# Supplementary Note: Single and Combined Edits in a Minibinder Against a Polyporales Glycopeptide

Target, a glycopeptide from Polyporales (possibly one domain of it): MAFMLTAVDADMHTVSFTNNCGYGTPNLVAESGTLLSDGAPLTMNGPLIGAVAFLQTGNCGNDGEDCTTVNITLENGENSFTVNPPYGSSISVKFYNGCDGLGVDCGVSGCSGPQPLGVSSFANCTAPNVDLEITFCD

Starting design, a minibinder of 82 residues: MLISQKEVLEILKKFGSLDTPEKMEEFKKELNKQYEKEGKDQIAKDVKMEIDEDGNPVLVVDFVEKNKNDGIIIRIVIKLPN

Computed backbone of the complex, before any changes:
């Protein structure tokens, strides 16, 4: 299925990383499993559907298995992300260039929720050309 | 303004269990009281108990933008022990 791109709107989205942990490498992986970024900002001309972001520490699978993951869909009118356990260190995820500052923050400790089962968080933004900022160890 | 998972969990700890609709409503009111005090632009619209696909109870907290008639913008799902 080709995306129904028209000449009406740019559909551009940037995913940016800030890693304050002093360890690990941010990864952004496409739905297909292709590595899209290992820490550099990624700018997509068109929708980014089903991508996964995580901090690779050597303890994660190639798609972020066993680590905190951010599932990402950035498509004009239907921008969303979900932050999923397990949690090791703090993470924040927020929209930029539209819905500015809307997002979630899992503080220093205690983001696991009631032991042992965990917490997930979803955010939605309908603005066009929205960007995403992911901060590890904020 | 970010929605802090930690803050939601700290308020939840004050309630112990949310085993009735009345307790869920009290939790929602307390959460929104704290959010008003902090000047947040979001309000918890709904707090409900659901069962996930593994049979575990989950607490679902849905947030909307204050003073707007928009849909849910943040959803926090807390898995609870059986």
């Amino acid at each position: 299925m080709a995306f129904m791109l028209t000449a009406v709107d740019a559909d551009m989205h940037t995913v940016s990383f800030t890693n304050n942990c002093g360890y690990g490498t941010p990864n952004l992986v496409a739905e297909s499993g292709t590595l899209l970024s290992d820490g550099a900002p990624l700018t997509m001309n068109g929708p980014l559907i089903g991508a996964v972001a995580f901090l690779q520490t050597g303890n994660c699978g190639n798609d972020g298995e066993d680590c905190t993951t951010v599932n990402i869909t950035l498509e004009n009118g239907e921008n969303s992300f979900t932050v999923n356990p397990p949690y090791g260190s703090s993470i924040s995820v927020k929209f930029y260039n539209g819905c500015d500052g809307l997002g979630v923050d899992c503080g220093v400790s205690g983001c696991s929720g009631p032991q042992p089962l965990g917490v997930s968080s979803f955010a939605n933004c309908t603005a066009p050309n929205v960007d995403l900022e992911i901060t590890f160890c904020d | 303004m970010l929605i802090s998972q930690k803050e939601v969990l700290e308020i939840l700890k004050k309630f112990g269990s949310l085993d009735t609709p009345e307790k869920m409503e009290e939790f929602k009111k307390e959460l929104n009281k704290q959010y008003e005090k902090e000047g947040k632009d979001q309000i918890a619209k709904d707090v409900k108990m659901e069962i996930d696909e593994d049979g575990n109870p989950v607490l679902v907290v849905d947030f909307v933008e204050k003073n707007k008639n928009d849909g849910i913008i943040i959803r926090i799902v807390i898995k609870l022990p059986n």

All structures and binding effects described here were computed with a predictive model; none was measured.

The target site was built from strands S92–K94, G101–C106 and V119–N124, a short helix at V108–C111, and the loops around Y87, D100, G107 and L117–G118. It mixed greasy side chains (L102, V104, V119) with two opposite charges, K94 and D105, and many exposed backbone groups.

In the starting design, the binder's N-terminal loop (L2, I3) and helix 1 (Q5, L9) lay along G103–C106 and V119–S121. Its strand 3 (I73–K79) ran beside target residues G118–N124, joined to them by backbone hydrogen bonds. Each mutant below was made from the best design so far and compared with it.

## 1. Mutant E50D

E50D, in strand 1 of the binder, was predicted to be tolerated, with binding about unchanged. The starting design remained the best so far. Neither E50 nor D50 had a steady contact with the target. The edit kept the negative charge and shortened the side chain away from the interface, which probably explains the small effect.

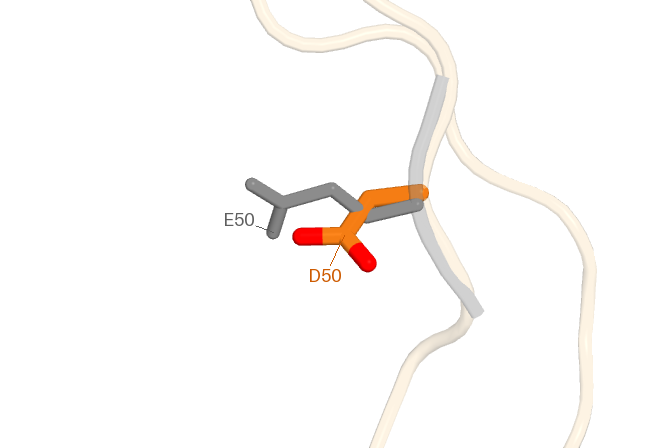
Close-up of E50D, with the old side chain in gray and the new one in orange; target residues would be blue, but none is close enough to be drawn. Throughout, dashed lines are the polar contacts of just the one model drawn; some don't hold up in repeat predictions, and the text doesn't count them.

## 2. Mutant I74V

I74V, in strand 3, was also computed to be close to neutral, and the starting design was kept. I74 had rested against L102, G103, V104 and A123 of the target. The smaller V74 kept only V104 and A123, while the binder's P81 gained contact with L117. Valine is still hydrophobic, so the remaining contacts, perhaps helped by P81, may have made up for the lost ones.

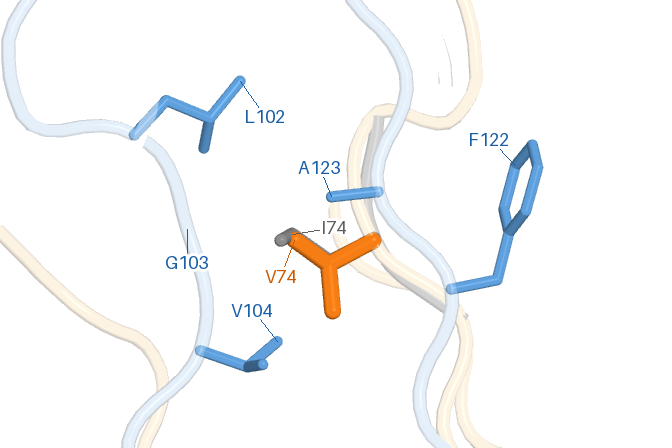
Close-up of I74V with target residues L102, G103, V104, F122 and A123.

## 3. Mutant I73V

I73V, next door in strand 3, was predicted to be advantageous, and it was carried forward as the new best design. V73 kept what I73 had: contact with L102 and a backbone-to-backbone hydrogen bond with N124. The one recorded gain was elsewhere, where the binder's Q42 came to lie against L102. The slimmer side chain may have left more room around L102, but the contacts explain the benefit only in part.

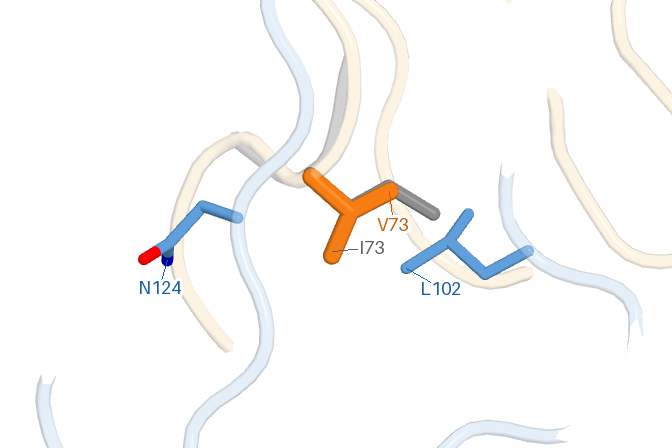
Close-up of I73V with target residues L102 and N124.

## 4. Mutant Q5M, E65K, R75G

This mutant combined Q5M in helix 1, E65K in strand 2 and R75G in strand 3. The predicted effect was strongly negative, and the I73V design stayed the best so far. Q5 had hydrogen-bonded to Y87 and S121; M5 touched Y87, V104, C106 and V119 but lost both of those bonds. R75 had lain against F122, and G75 kept only the backbone pairing there. K65 lost a slight contact with L102. Losing polar bonds and side-chain contact together plausibly weakened the interface, though the three edits cannot be separated.

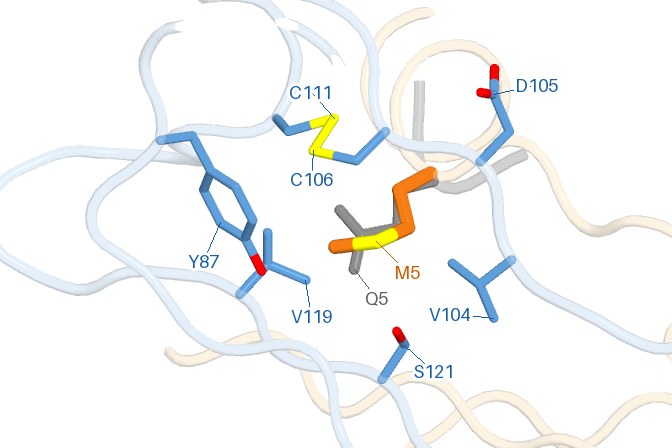
Close-up of Q5M with target residues Y87, V104, D105, C106, C111, V119 and S121.

## 5. Mutant K6D

K6D, in helix 1, was more likely to bind, by the model, and joined I73V in the best design so far. K6 had made only glancing contact with D105 and G110. D6 hydrogen-bonded through its side chain to the backbone of G107 and sat against G107 and G110. It also brought a negative charge near the target's D105, normally a drawback. The new bond to the loop may have outweighed that repulsion.

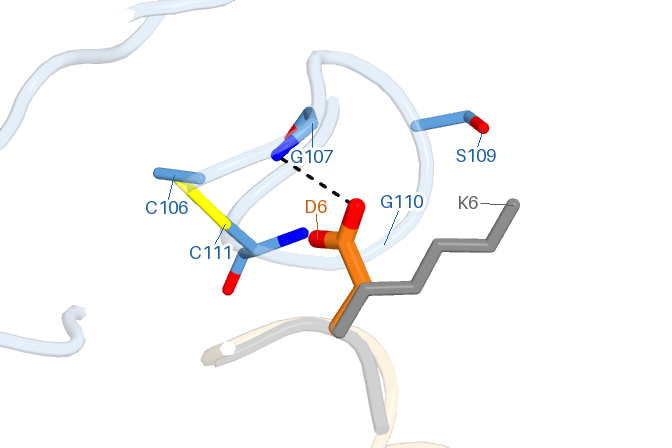
Close-up of K6D with target residues C106, G107, S109, G110 and C111.

## 6. Mutant D6E, L9A, L80I

D6E and L9A in helix 1 were combined with L80I in the loop near the C-terminus. Predicted affinity was lower, so the K6D design was retained. E6 gave up the bond to the G107 backbone and formed one to S109 instead. L9 had covered G110, C111 and V119, whereas A9 reached only L117. L80 had touched L117 lightly, and I80 had no steady contact. The smaller A9 probably left less hydrophobic contact, but no single edit can be held responsible.

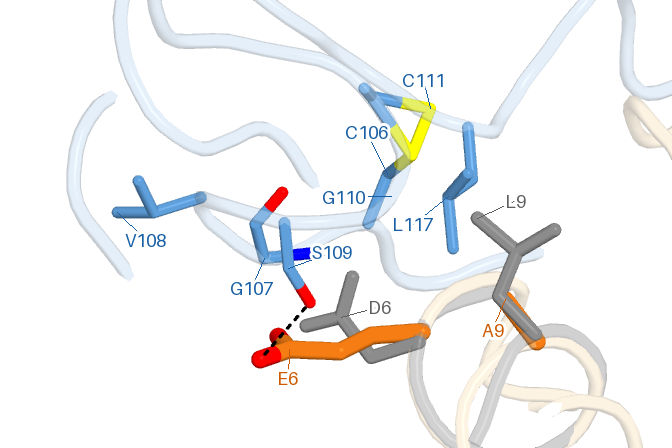
Close-up of D6E and L9A with target residues C106, G107, V108, S109, G110, C111 and L117.

## 7. Mutant I3L

I3L, in the N-terminal loop, was computed to be highly unfavorable, and the best design so far did not change. I3 had paired through its backbone with G103 and D105. For L3 the model gave no placement reliable enough to read contacts from. Leucine is as greasy as isoleucine and similar in size, so the shape of the side chain may matter here, but the contacts cannot confirm it.

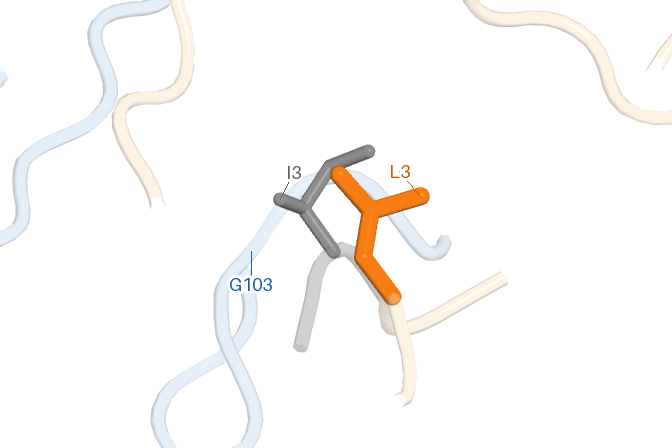
Close-up of I3L with target residue G103.

## 8. Mutant L2T, I43M, V77T

L2T in the N-terminal loop, I43M in strand 1 and V77T in strand 3 were made together. The combination was predicted to be favorable, and all three edits were carried forward. L2 had rested on K94, G103, V104 and D105. T2 kept contact with the first three, hydrogen-bonded to D105 and paired through its backbone with G101. Position 43 had no steady target contact before or after, and T77 kept the backbone bond with S120. A small polar side chain suits the charged D105, so L2T may have contributed, though it was not tested alone.

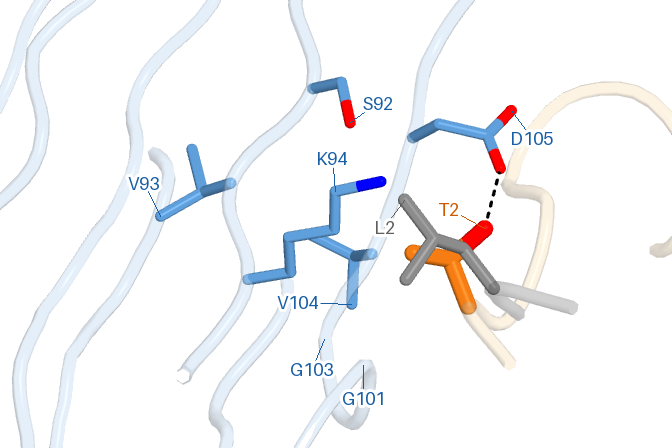
Close-up of L2T with target residues S92, V93, K94, G101, G103, V104 and D105.

## 9. Mutant T2Y, D6Q, I74V

T2Y, D6Q and I74V together were predicted to be severely damaging, and the mutant 8 design was kept. Y2 hydrogen-bonded to K94 but lost the bonds to D105 and G101. D6 had by now been bonded to the backbone of both G107 and G110; Q6 kept only faint contacts. V74 again lost L102 and G103. As I74V alone had been tolerated in an earlier background, the loss of polar bonds at positions 2 and 6 is the likelier cause, though this is unproven.

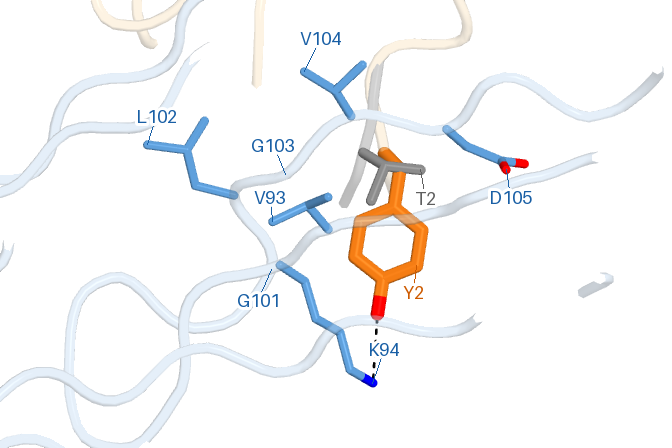
Close-up of T2Y with target residues V93, K94, G101, L102, G103, V104 and D105.

## 10. Mutant E65F

E65F, in strand 2, was less likely to bind, by the model, and was not kept. E65 had only brushed L102, while F65 lay firmly against it. In exchange, Q42, V73 and I74 all lost their contacts with L102, although I72 gained one. The bulky aromatic ring probably displaced neighbors that already covered this leucine.

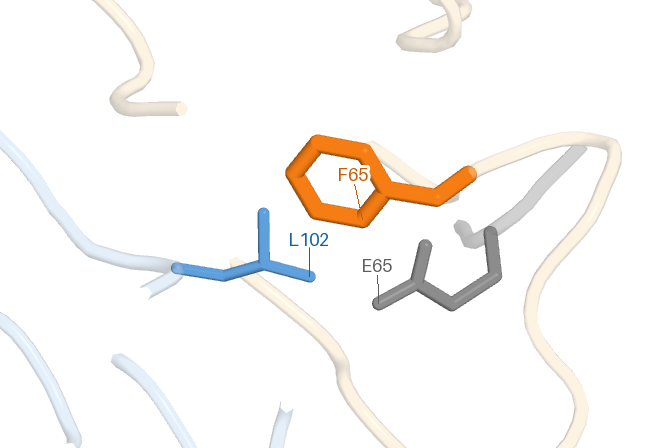
Close-up of E65F with target residue L102.

## 11. Mutant I3Y, E10T, I76L

I3Y in the N-terminal loop, E10T in helix 1 and I76L in strand 3 were predicted, as a set, to be very damaging. The best design so far stood. Y3 kept both backbone bonds, with G103 and D105, but T2 beside it lost its bond to D105. T10 lost a faint contact with S109, and L76 settled against S121. The large ring at position 3 may have disturbed its neighbor, but the other edits could also have contributed.

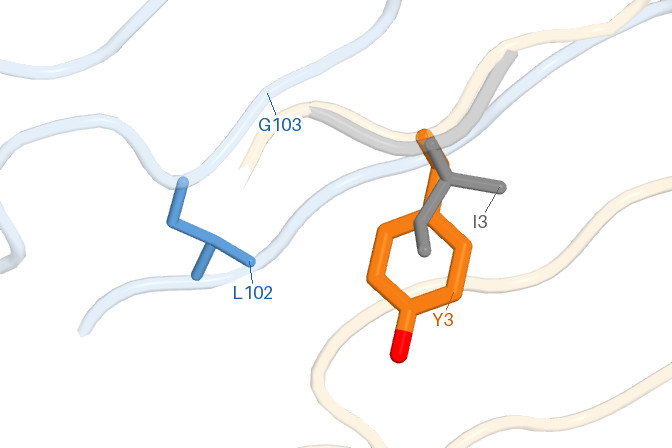
Close-up of I3Y with target residues L102 and G103.

## 12. Mutant T2V, I3E, E65D

With T2V, I3E and E65D combined, predicted affinity was lower, and none of the edits was carried forward. V2 still touched K94, V104 and D105 but lost the hydrogen bond to D105 and the backbone pairing with G101. E3 kept its backbone bonds, and D65 lost the slight contact with L102. Valine is close to threonine in size but cannot form a side-chain hydrogen bond, which may account for part of the loss.

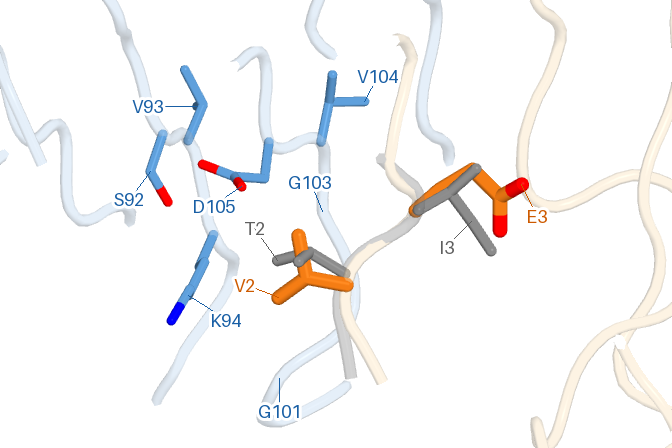
Close-up of T2V and I3E with target residues S92, V93, K94, G101, G103, V104 and D105.

## 13. Mutant G71Q

G71Q, in the loop before strand 3, made little predicted difference, and the best design so far was left as it was. G71 had no steady target contact, and Q71 only grazed N124. Nearby, K79 moved its contact from G118 to L117. A polar side chain at the edge of the interface was apparently neither a help nor a burden.

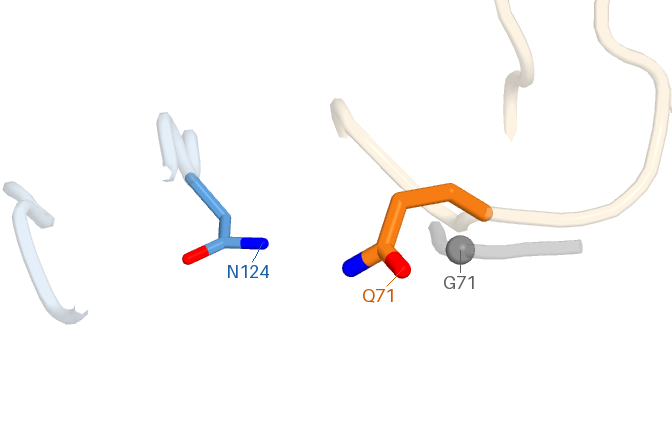
Close-up of G71Q with target residue N124.

## 14. Mutant T2R

T2R, in the N-terminal loop, was predicted to be damaging, and T2 was retained. R2 formed a salt bridge with D105 and touched K94, G103, V104 and D105. However, it placed a positive charge near K94 and lost the backbone pairing with G101. Repulsion from K94 probably offset the attraction to D105.

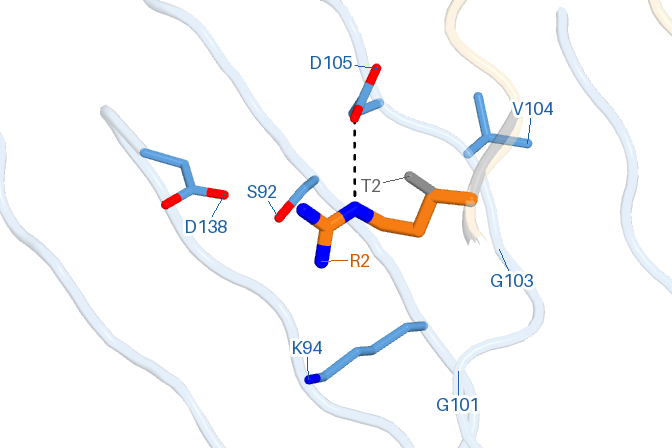
Close-up of T2R with target residues S92, K94, G101, G103, V104, D105 and D138.

## 15. Mutant I72S

I72S, in the loop leading into strand 3, had a negative predicted effect and was set aside. I72 had touched N124 lightly; S72 made faint contacts with C99, L102, N124, C125 and T126. The backbones of G71 and V73 gained bonds to N124, but Q42 and V73 lost L102, and I74 lost V104. Serine is small and polar, so weaker hydrophobic cover around L102 may explain the result.

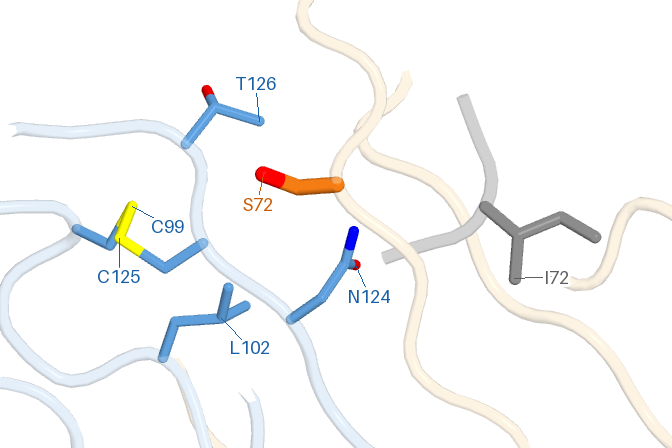
Close-up of I72S, with the old binder laid onto the new pose, and target residues C99, L102, N124, C125 and T126.

## 16. Mutant M1L

M1L, at the start of the chain, was computed to be unfavorable, and M1 stayed. M1 had paired through its backbone with G101, while L1 only skimmed that residue. The lost pairing fits the result, but either side chain would allow it, so the contacts do not show why it went.

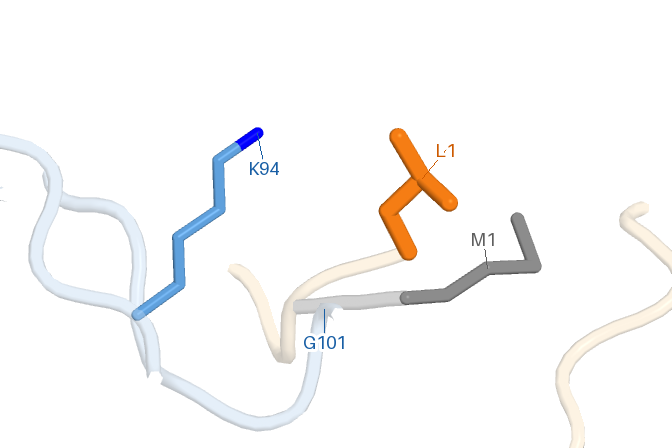
Close-up of M1L with target residues K94 and G101.

## Final design

The overall best was mutant 8, carrying L2T, K6D, I43M, I73V and V77T. Its predicted binding was far better than that of the starting design.

Final design: MTISQDEVLEILKKFGSLDTPEKMEEFKKELNKQYEKEGKDQMAKDVKMEIDEDGNPVLVVDFVEKNKNDGIVIRITIKLPN

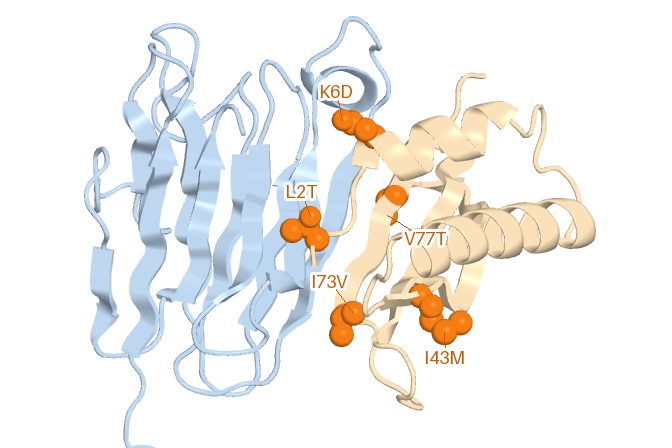
The whole final complex, with the target in pale blue, the binder in pale orange and the side chains that differ from the start shown as orange spheres.

## What this target wants from a binder

The predictions favor a binder whose N-terminal loop and helix 1 cover G101–G110 while strand 3 pairs with G118–N124. At position 2, a small side chain that can hydrogen-bond to D105 looks best. Arginine alone was worse there, and valine and tyrosine failed only in combinations. Position 3 favors isoleucine over leucine; tyrosine and glutamate also fell short, but alongside other edits.

In helix 1, aspartate at position 6 was favored over lysine, apparently for its bonds to the target's loop backbone. Glutamate and glutamine there, Q5M and L9A all appeared in losing combinations, so keeping Q5 and L9 is prudent rather than proven.

Around L102, the model favors modest hydrophobic side chains: valine at 73, with isoleucine at 72 rather than serine. Position 74 tolerated valine when tested alone. A bulky ring at position 65 is best avoided, as is a positive charge beside K94. Positions 50 and 71 tolerated the single changes tried and offer little to gain.